The target is a DUF5655 domain-containing protein from unclassified Bacteroidales.

Target sequence: MEKAEVVEEESQNNGIVTTEEELEGFYIVKSILRPHIDPKRITYRDAVSYFTILVDDNNRKLVCRLYFNTPSKKISFFDNDKKENKCKLNHLDDIYSYSQELIGGIAKYAEGNNQ

Starting nanobody, numbered sequentially rather than by an antibody scheme: QVQLQESGGGLVQAGGSLRLSCAASGNDFEDYGMGWYRQAPGKEREFVASIRGNGRTNYADSVKGRFTISRDNAKNTVYLQMNSLKPEDTAVYYCAVLLAGYYYGGDDKDYWGQGTQVTVSS

Computed backbone of the complex, before any changes:
Amino acid sequence: MEKAEVVEEESQNNGIVTTEEELEGFYIVKSILRPHIDPKRITYRDAVSYFTILVDDNNRKLVCRLYFNTPSKKISFFDNDKKENKCKLNHLDDIYSYSQELIGGIAKYAEGNNQ
Amino acid sequence: QVQLQESGGGLVQAGGSLRLSCAASGNDFEDYGMGWYRQAPGKEREFVASIRGNGRTNYADSVKGRFTISRDNAKNTVYLQMNSLKPEDTAVYYCAVLLAGYYYGGDDKDYWGQGTQVTVSS
Repeated sequence: MEKAEVVEEESQNNGIVTTEEELEGFYIVKSILRPHIDPKRITYRDAVSYFTILVDDNNRKLVCRLYFNTPSKKISFFDNDKKENKCKLNHLDDIYSYSQELIGGIAKYAEGNNQ
Repeated sequence: QVQLQESGGGLVQAGGSLRLSCAASGNDFEDYGMGWYRQAPGKEREFVASIRGNGRTNYADSVKGRFTISRDNAKNTVYLQMNSLKPEDTAVYYCAVLLAGYYYGGDDKDYWGQGTQVTVSS
């Protein structure tokens, strides 16, 4: 199942293929943050190692990372020193249990500062 | 911070095989996508192969069917098995940790090894 669906993309050397699970995780994060920030400001960029969720498509405004192409899925958050703290996910709905970390992580951006 | 050390390069006749290894220092190796790139004299560095933490692979068309990337998460090591080598495979081969993707900002950057020379004679 998995190899047949993506063979042409792998042979085309695209490198980065955003999965439906990554998009589902992204929309869960947006739904959690919607009461606190304009959801149109919540964007993403995918990489080979992880899926990064950002404010204003700005790599300096990190919300979290999703590690969905790993042996066990994780979500990570960044402290004030930008140190990454990884938390294990057993299923996608576990993202809701990190609502306070997500809301706290965007607090300074939600004041309308578009830097 | 991740340090990468490649090994296994050398001189081989066309049609031969080599196996490159890349040992990664640091934690969380299993979470990271790894790759091999190569640079021939006078050319830009080019993608060869990548492998994600869950084992999913991607290959450049020029090496597909001849090269196989693999990883051993317990040993923090990624491998490149190179079969049916051609003179045009001659290059310095670099191991990489692929963090940056297509975004810029913060401190996320790809990390590179020092490279290992592969020379394929006809």

Every structure and binding outcome here comes from computation, and nothing has been measured.

## Mutant 1: D31G and D108P

The template, meaning the best design so far, is initially the starting nanobody. Its D31, in CDR1, forms salt bridges with target K74 and K86 and rests against target Y67 and T70. Its D108, in CDR3, pairs with target R65 and hydrogen-bonds to target Y50.

My read on D31G with D108P is a large predicted loss in affinity. No reliable complex emerges. Removing two carboxylates that face positive charges is a plausible cause, though proline could also distort CDR3.

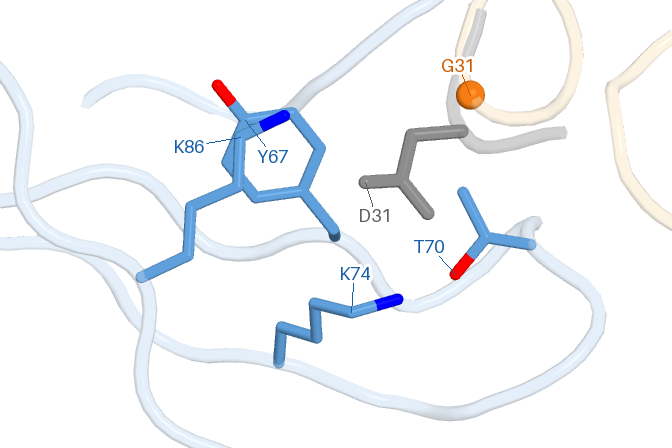
D31G near target Y67, T70, K74 and K86, with the old side chain gray, the new one orange and target residues blue. The close-ups each come from a single predicted structure, whose polar contacts are dashed; some don't hold up in repeat predictions, and the text doesn't count them.

## Mutant 2: D31W and R52F

Binder D31 is the partner of the two target lysines, while R52 in CDR2 hydrogen-bonds to the backbone of target G15 and touches target N69.

The predicted outcome is a steep loss of affinity, with no dependable binding arrangement. Neither aromatic can replace the charged interactions, and either might be too bulky, but their effects can't be separated.

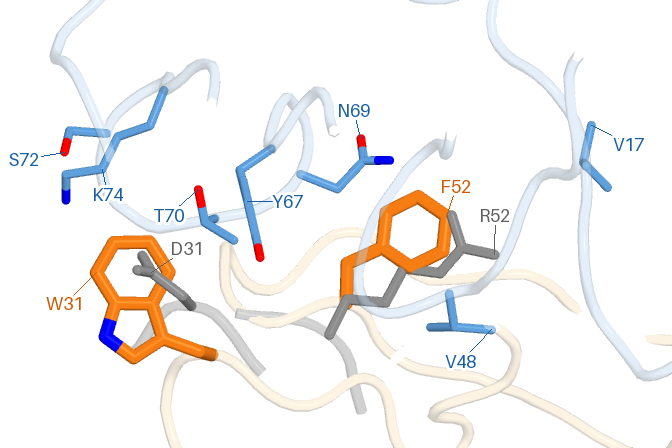
D31W and R52F among target V48, Y67, N69, T70 and K74.

## Mutant 3: Y59V

Binder Y59, in CDR2, has no persistent contact with the target.

Introducing Y59V leaves predicted affinity about where it was. Valine makes no lasting contact either, although the binder shifts and its framework F47 meets target N14. The position seems to contribute little, and the template stays unchanged.

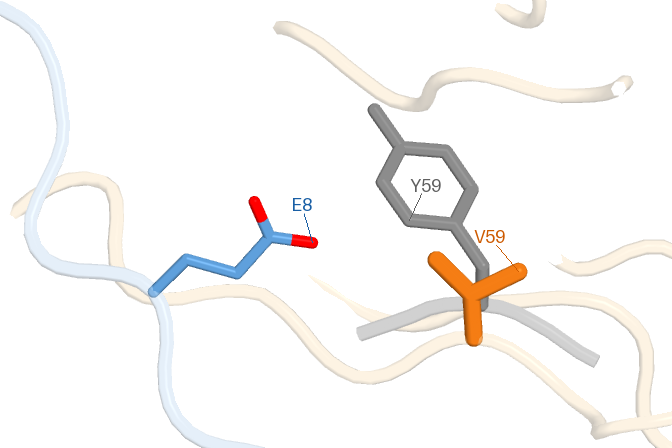
Y59V with target E8.

## Mutant 4: L98P

Binder L98, in CDR3, lies against target V48, and its backbone hydrogen-bonds to target S49, including a backbone-to-backbone bond.

If you make L98P, modelled binding goes down. Proline still touches V48, but the bonds to S49 disappear. It has no amide hydrogen and restricts the backbone, which probably spoils that pairing. The binder resettles, with F47 reaching target N14 and R52 the backbone of target V17, apparently without making up the loss.

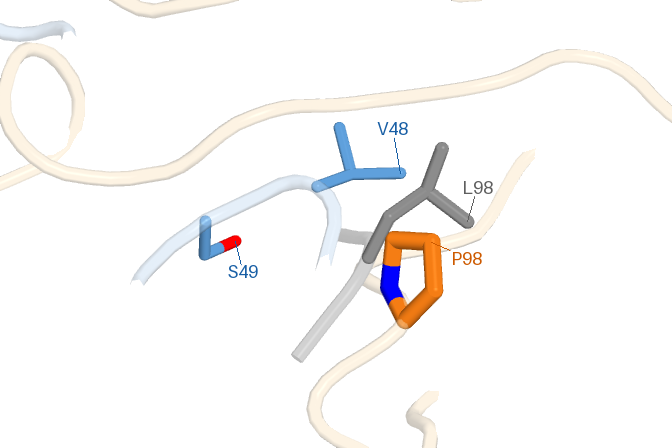
L98P beside target V48 and S49.

## Mutant 5: R52T and D108W

Binder R52 contacts target G15 and N69, and binder D108 engages target Y50 and R65.

In silico, this variant's affinity improves over the template's. Binder T52 keeps the N69 contact, W108 settles against target N59, and binder D31 leaves target T70 as the complex adjusts. A salt bridge and two hydrogen bonds are given up, so I suspect that burying the indole, or shortening the arginine, allows a better fit. Both edits enter the template.

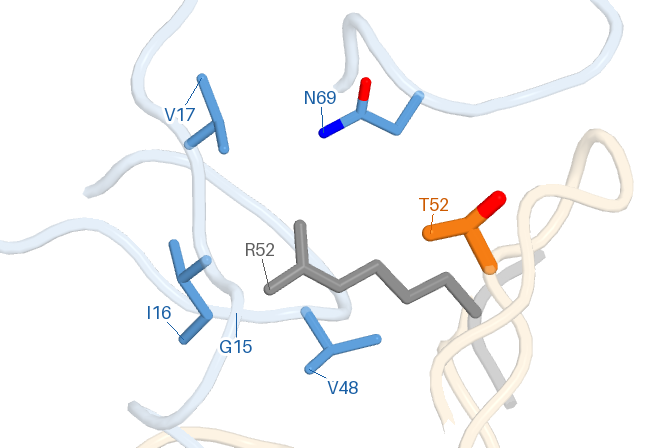
R52T near target G15, I16, V17, V48 and N69.

## Mutant 6: G53N and N54L

Both CDR2 residues hydrogen-bond through their backbones to the backbone of target N69. Binder N54 also leans on target N69 and T70.

I read this pair as a large predicted loss in affinity. The model cannot place the binder convincingly. Glycine permits close approaches and unusual backbone angles, so replacing it may disrupt the pairing, though the leucine could also be responsible.

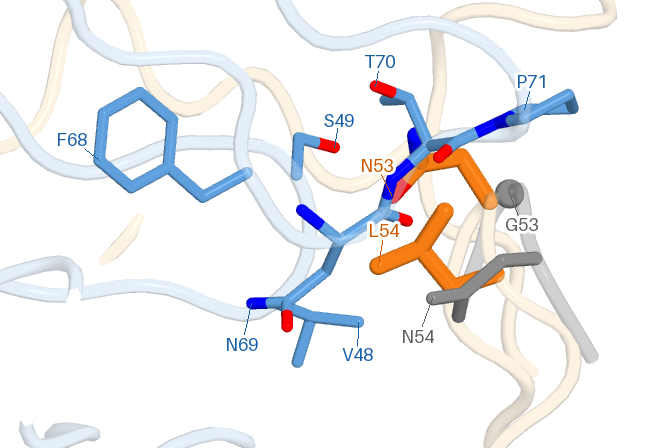
G53N and N54L superposed on the template complex, by target F68, N69, T70 and P71.

## Mutant 7: D28E and E30K

In CDR1, D28 forms a salt bridge with target K86 and E30 touches target P71.

The prediction for this pair is a loss of affinity. Both contacts survive, but the binder moves. Its Y32 loses a hydrogen bond to K86, its D31 trades target Y67 for T70, and its F47 and W108 pick up target G15 and L62, respectively. A longer acid, or an added positive charge near the target's lysines, may unsettle CDR1.

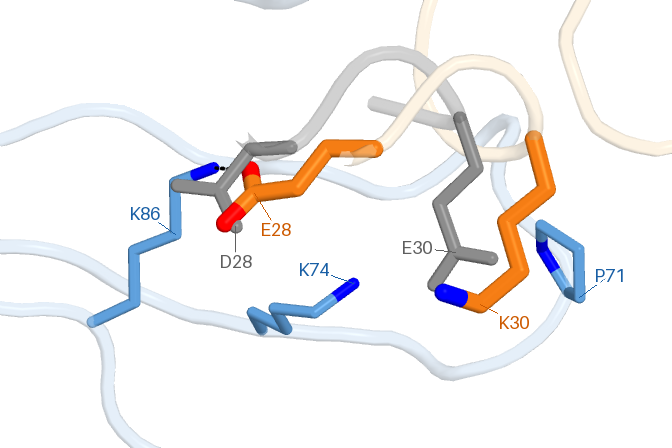
D28E and E30K with target P71, K74 and K86.

## Mutant 8: N54Y and Y103D

Binder N54 lies along target N69 and T70, and Y103 in CDR3 now rests against target R60.

Introducing these edits lowers predicted affinity. Binder Y54 preserves the backbone bond and both neighbors, whereas D103 finds no regular partner. Losing the ring against the arginine is the more visible cost, and an opposite charge alone does not produce a salt bridge. The new tyrosine may still contribute to the decline.

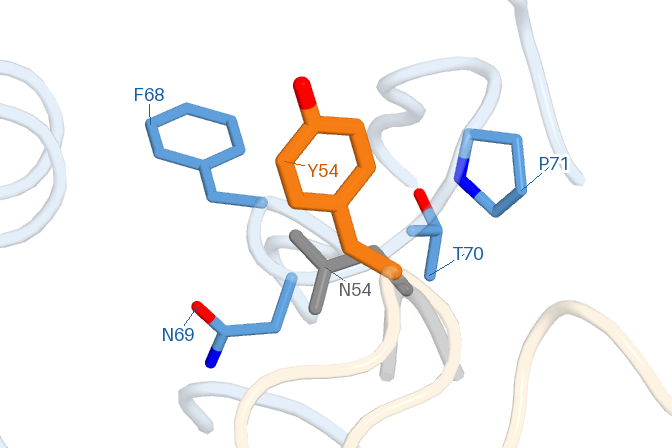
N54Y beside target F68, N69, T70 and P71.

## Mutant 9: G33D and A100W

The backbone of G33, in CDR1, hydrogen-bonds to target S49, and A100 in CDR3 sits against target A47.

Make these two edits and predicted binding falls sharply, leaving no trustworthy complex. Both enlarge a very small residue close to the same target loop, so crowding at either site is my best guess.

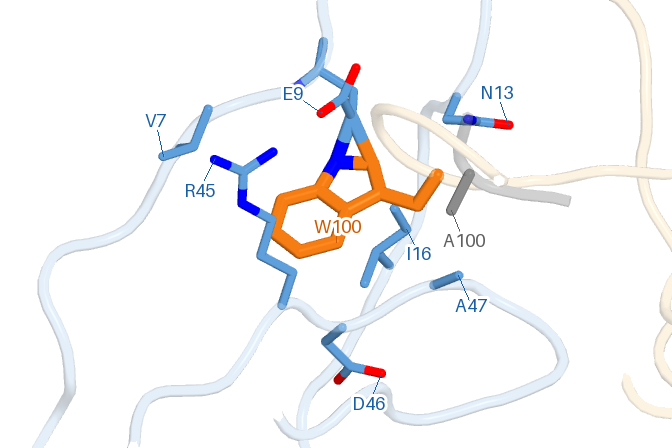
A100W near target I16, R45, D46 and A47.

## Mutant 10: G53N and R56E

Two CDR2 residues hydrogen-bond to target N69 here, G53 through its backbone and R56 as a second partner.

In silico, affinity drops far below the template's, and the binder's placement is uncertain. G53N has now accompanied two large losses with different companions. That casts suspicion on it without clearing the charge reversal at binder position 56.

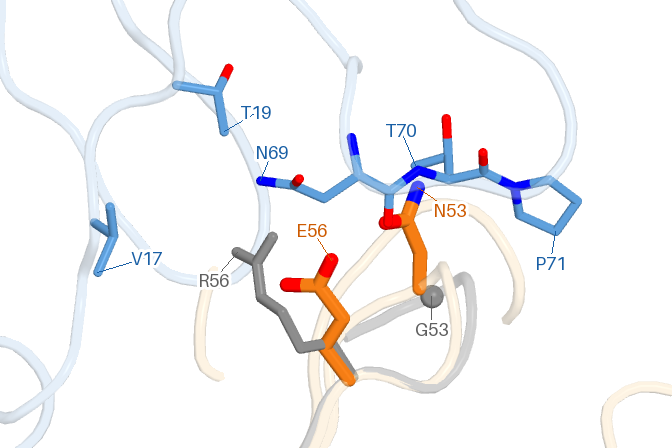
G53N and R56E superposed on the template complex, near target V17, T19, N69 and T70.

## Mutant 11: N54R and L98I

Binder N54 adjoins target N69 and T70, while binder L98 contacts target V48 and S49.

My reading is a predicted loss in affinity. Both replacements keep those contacts, but binder R54 brings a positive charge close to target K73, and binder R56 loses its bond to N69 as the complex shifts. Repulsion is a reasonable explanation, although a cost from isoleucine's branching can't be excluded.

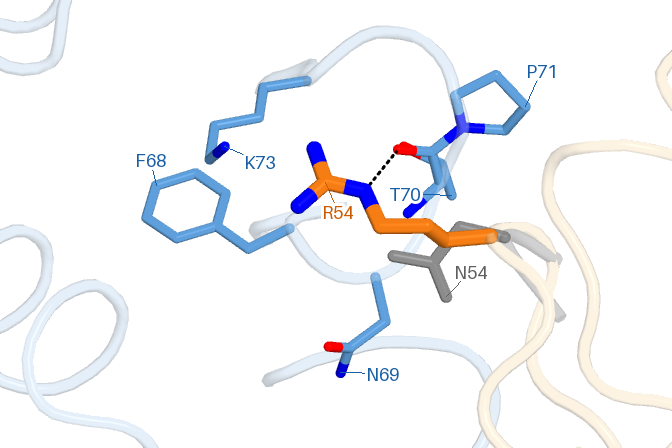
N54R with target N69, T70, P71 and K73.

## Mutant 12: G33S and G53Y

These binder glycines make backbone hydrogen bonds, G33 to target S49 and G53 to target N69.

The computed outcome is a large loss of affinity, and no credible docked structure results. Side chains may keep the backbones from approaching their partners, though this mutant can't tell us which site is more sensitive.

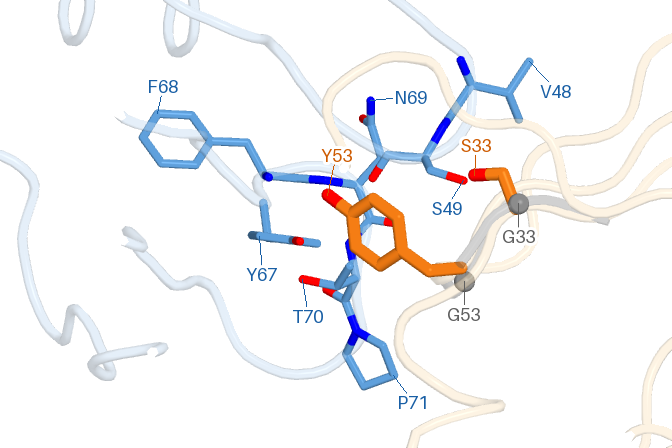
G33S and G53Y superposed on the template complex, among target V48, S49, Y67, N69 and T70.

## Mutant 13: D31Y and Y102W

Binder D31 bridges target K74 and K86 and touches target Y67. Y102, in CDR3, only grazes target Y50, L62, R65 and K82.

Introducing this pair reduces predicted affinity. Binder Y31 lies against target Y67, T70 and K74 and hydrogen-bonds to K74, but both salt bridges go. The binder shifts, its Y32 loses the bond to K86, and W102 merely brushes target D46. Aromatic contact seems a poor exchange for charge pairing, with the caveat that two positions change.

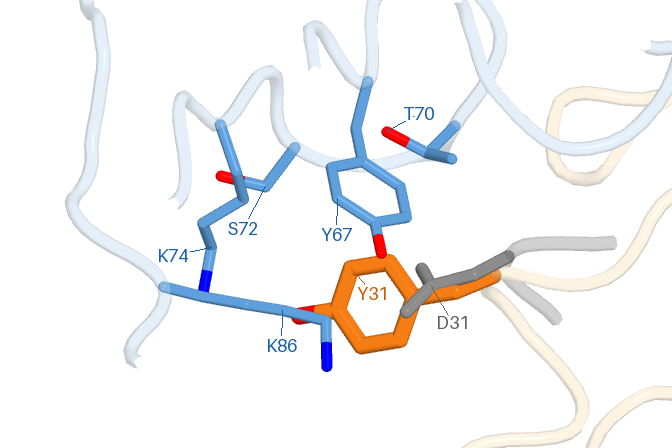
D31Y with target Y67, T70, K74 and K86.

## Mutant 14: Y102R and G105D

In CDR3, Y102 makes only glancing contacts and G105 has no consistent partner.

With these edits in the binder, predicted binding goes up. In the adjusted complex, binder D105 forms a salt bridge with target R45 and a hydrogen bond to target N59, while R102 skims target Q12, N13 and I16. The aspartate looks like the main contributor, but it isn't tested alone. Both edits join the template.

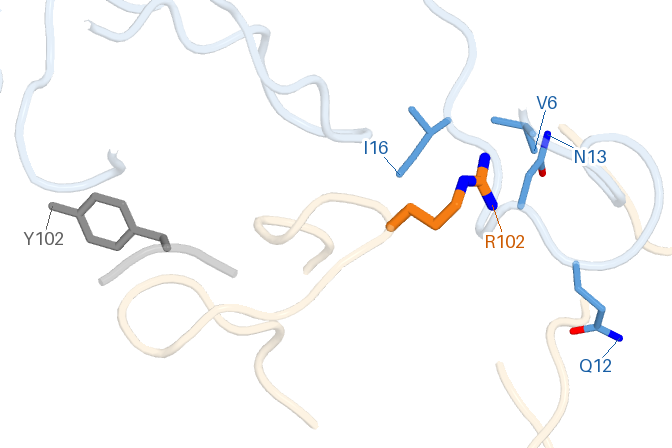
Y102R near target V6, Q12, N13 and I16, with the two binders superposed.

## Mutant 15: G33A and W108L

Binder G33 bonds to target S49, and binder W108 now lies against target N59 and L62.

In silico, this variant's affinity declines. Binder L108 makes no sustained contact. A33 keeps its bond and touches target V48, but binder Y32 leaves target S49, L98 loses its backbone pairing with S49, and L99 no longer rests on target Y50. Leucine may be too small to replace the indole, and the added methyl may pry neighboring residues away.

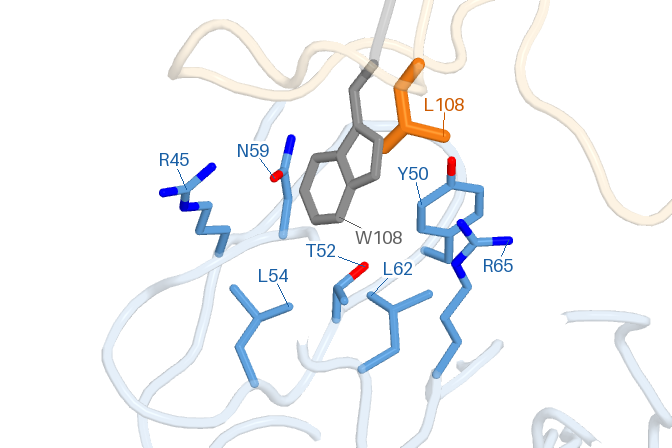
W108L facing target R45, Y50, T52, L54, N59, L62 and R65.

## Mutant 16: N58Y

Binder N58, in CDR2, touches only target G15.

My read on N58Y is a predicted gain in affinity. The tyrosine spreads across target N13, N14 and G15 and hydrogen-bonds to N13, while binder S50 gains a bond to the backbone of N14. A broad ring with a polar tip seems well suited to this asparagine-rich loop. The gain belongs to this single edit, which goes into the template.

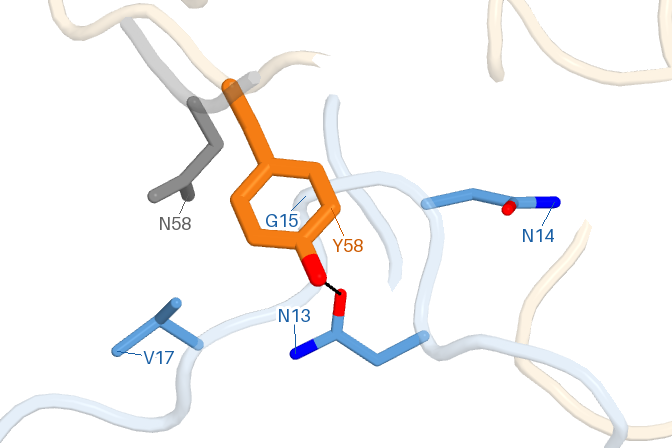
N58Y beside target N13, N14, G15 and V17.

## Mutant 17: D31Q

Binder D31 still touches target Y67 and forms salt bridges with target K74 and K86.

The predicted result is a loss of affinity. Glutamine touches and hydrogen-bonds to K86 but gives up K74 and Y67, and binder Y58 exchanges target N14 for V17. This isolates position 31 and suggests that a short, charged side chain matters, consistent with the glycine, tryptophan and tyrosine mutants.

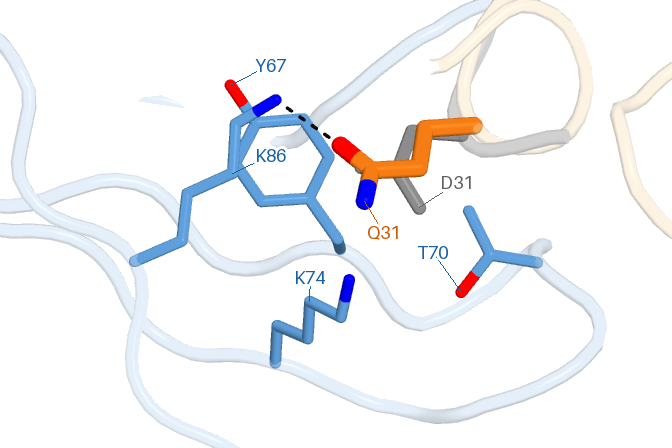
D31Q with target Y67, T70, K74 and K86.

## Mutant 18: G53S

Binder G53 pairs with the backbone of target N69.

Introducing G53S lowers predicted affinity sharply. Yet serine keeps that bond, adds another to the N69 backbone and touches target T70. Binder Y32 gains target Y67, while binder E30 loses target P71. These contacts don't explain so large a drop. Strain in a turn that needs glycine is possible, and would fit the asparagine and tyrosine mutants too.

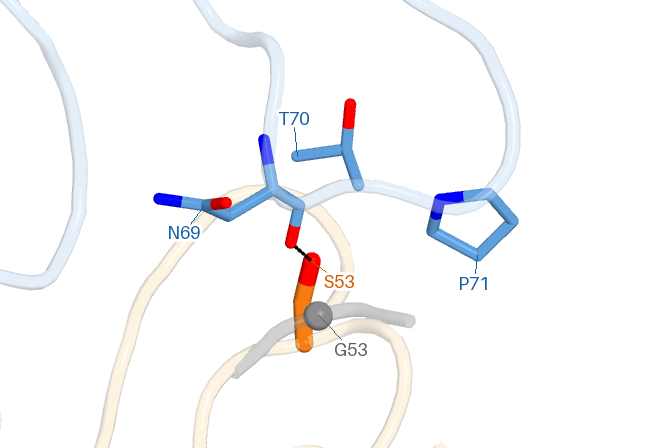
G53S with target N69, T70 and P71.

## What the target wants

The best design carries R52T, N58Y, Y102R, G105D and D108W. It is predicted to bind far better than the start, with a confidently modelled interface.

Final sequence: QVQLQESGGGLVQAGGSLRLSCAASGNDFEDYGMGWYRQAPGKEREFVASITGNGRTYYADSVKGRFTISRDNAKNTVYLQMNSLKPEDTAVYYCAVLLAGRYYDGDWKDYWGQGTQVTVSS

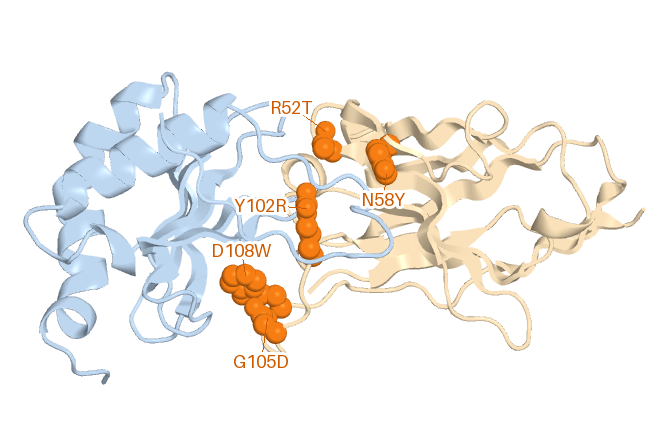
The whole final complex, with the target pale blue, the binder pale orange and side chains that differ from the start as orange spheres.

The predictions favor a binder that lays its backbone against two target loops. Binder G33, L98 and L99 hydrogen-bond to target S49 and Y50, and binder G53 and N54 to target N69. Keep glycine at binder position 53, probably at 33 too, and a residue with an amide hydrogen at 98.

Acids are favored opposite the target's basic strand residues, with binder D31 facing K74 and K86, D28 facing K86, and D105 facing R45. Aromatics suit two other places. Binder Y58 covers target N13 to G15, and binder W108 ends up against target R45, T52, L54, N59 and L62. Binder T52 beside target N69 and binder R102, finally bonded to the backbone of target I16, fit this arrangement, though each arrives with another edit.

The clearest things to avoid in the binder are any side chain at 53, proline at 98 and loss of the charge at 31. Paired edits also argue, less firmly, against enlarging 33 or 100, shrinking 108, or placing a positive charge at 54 near target K73.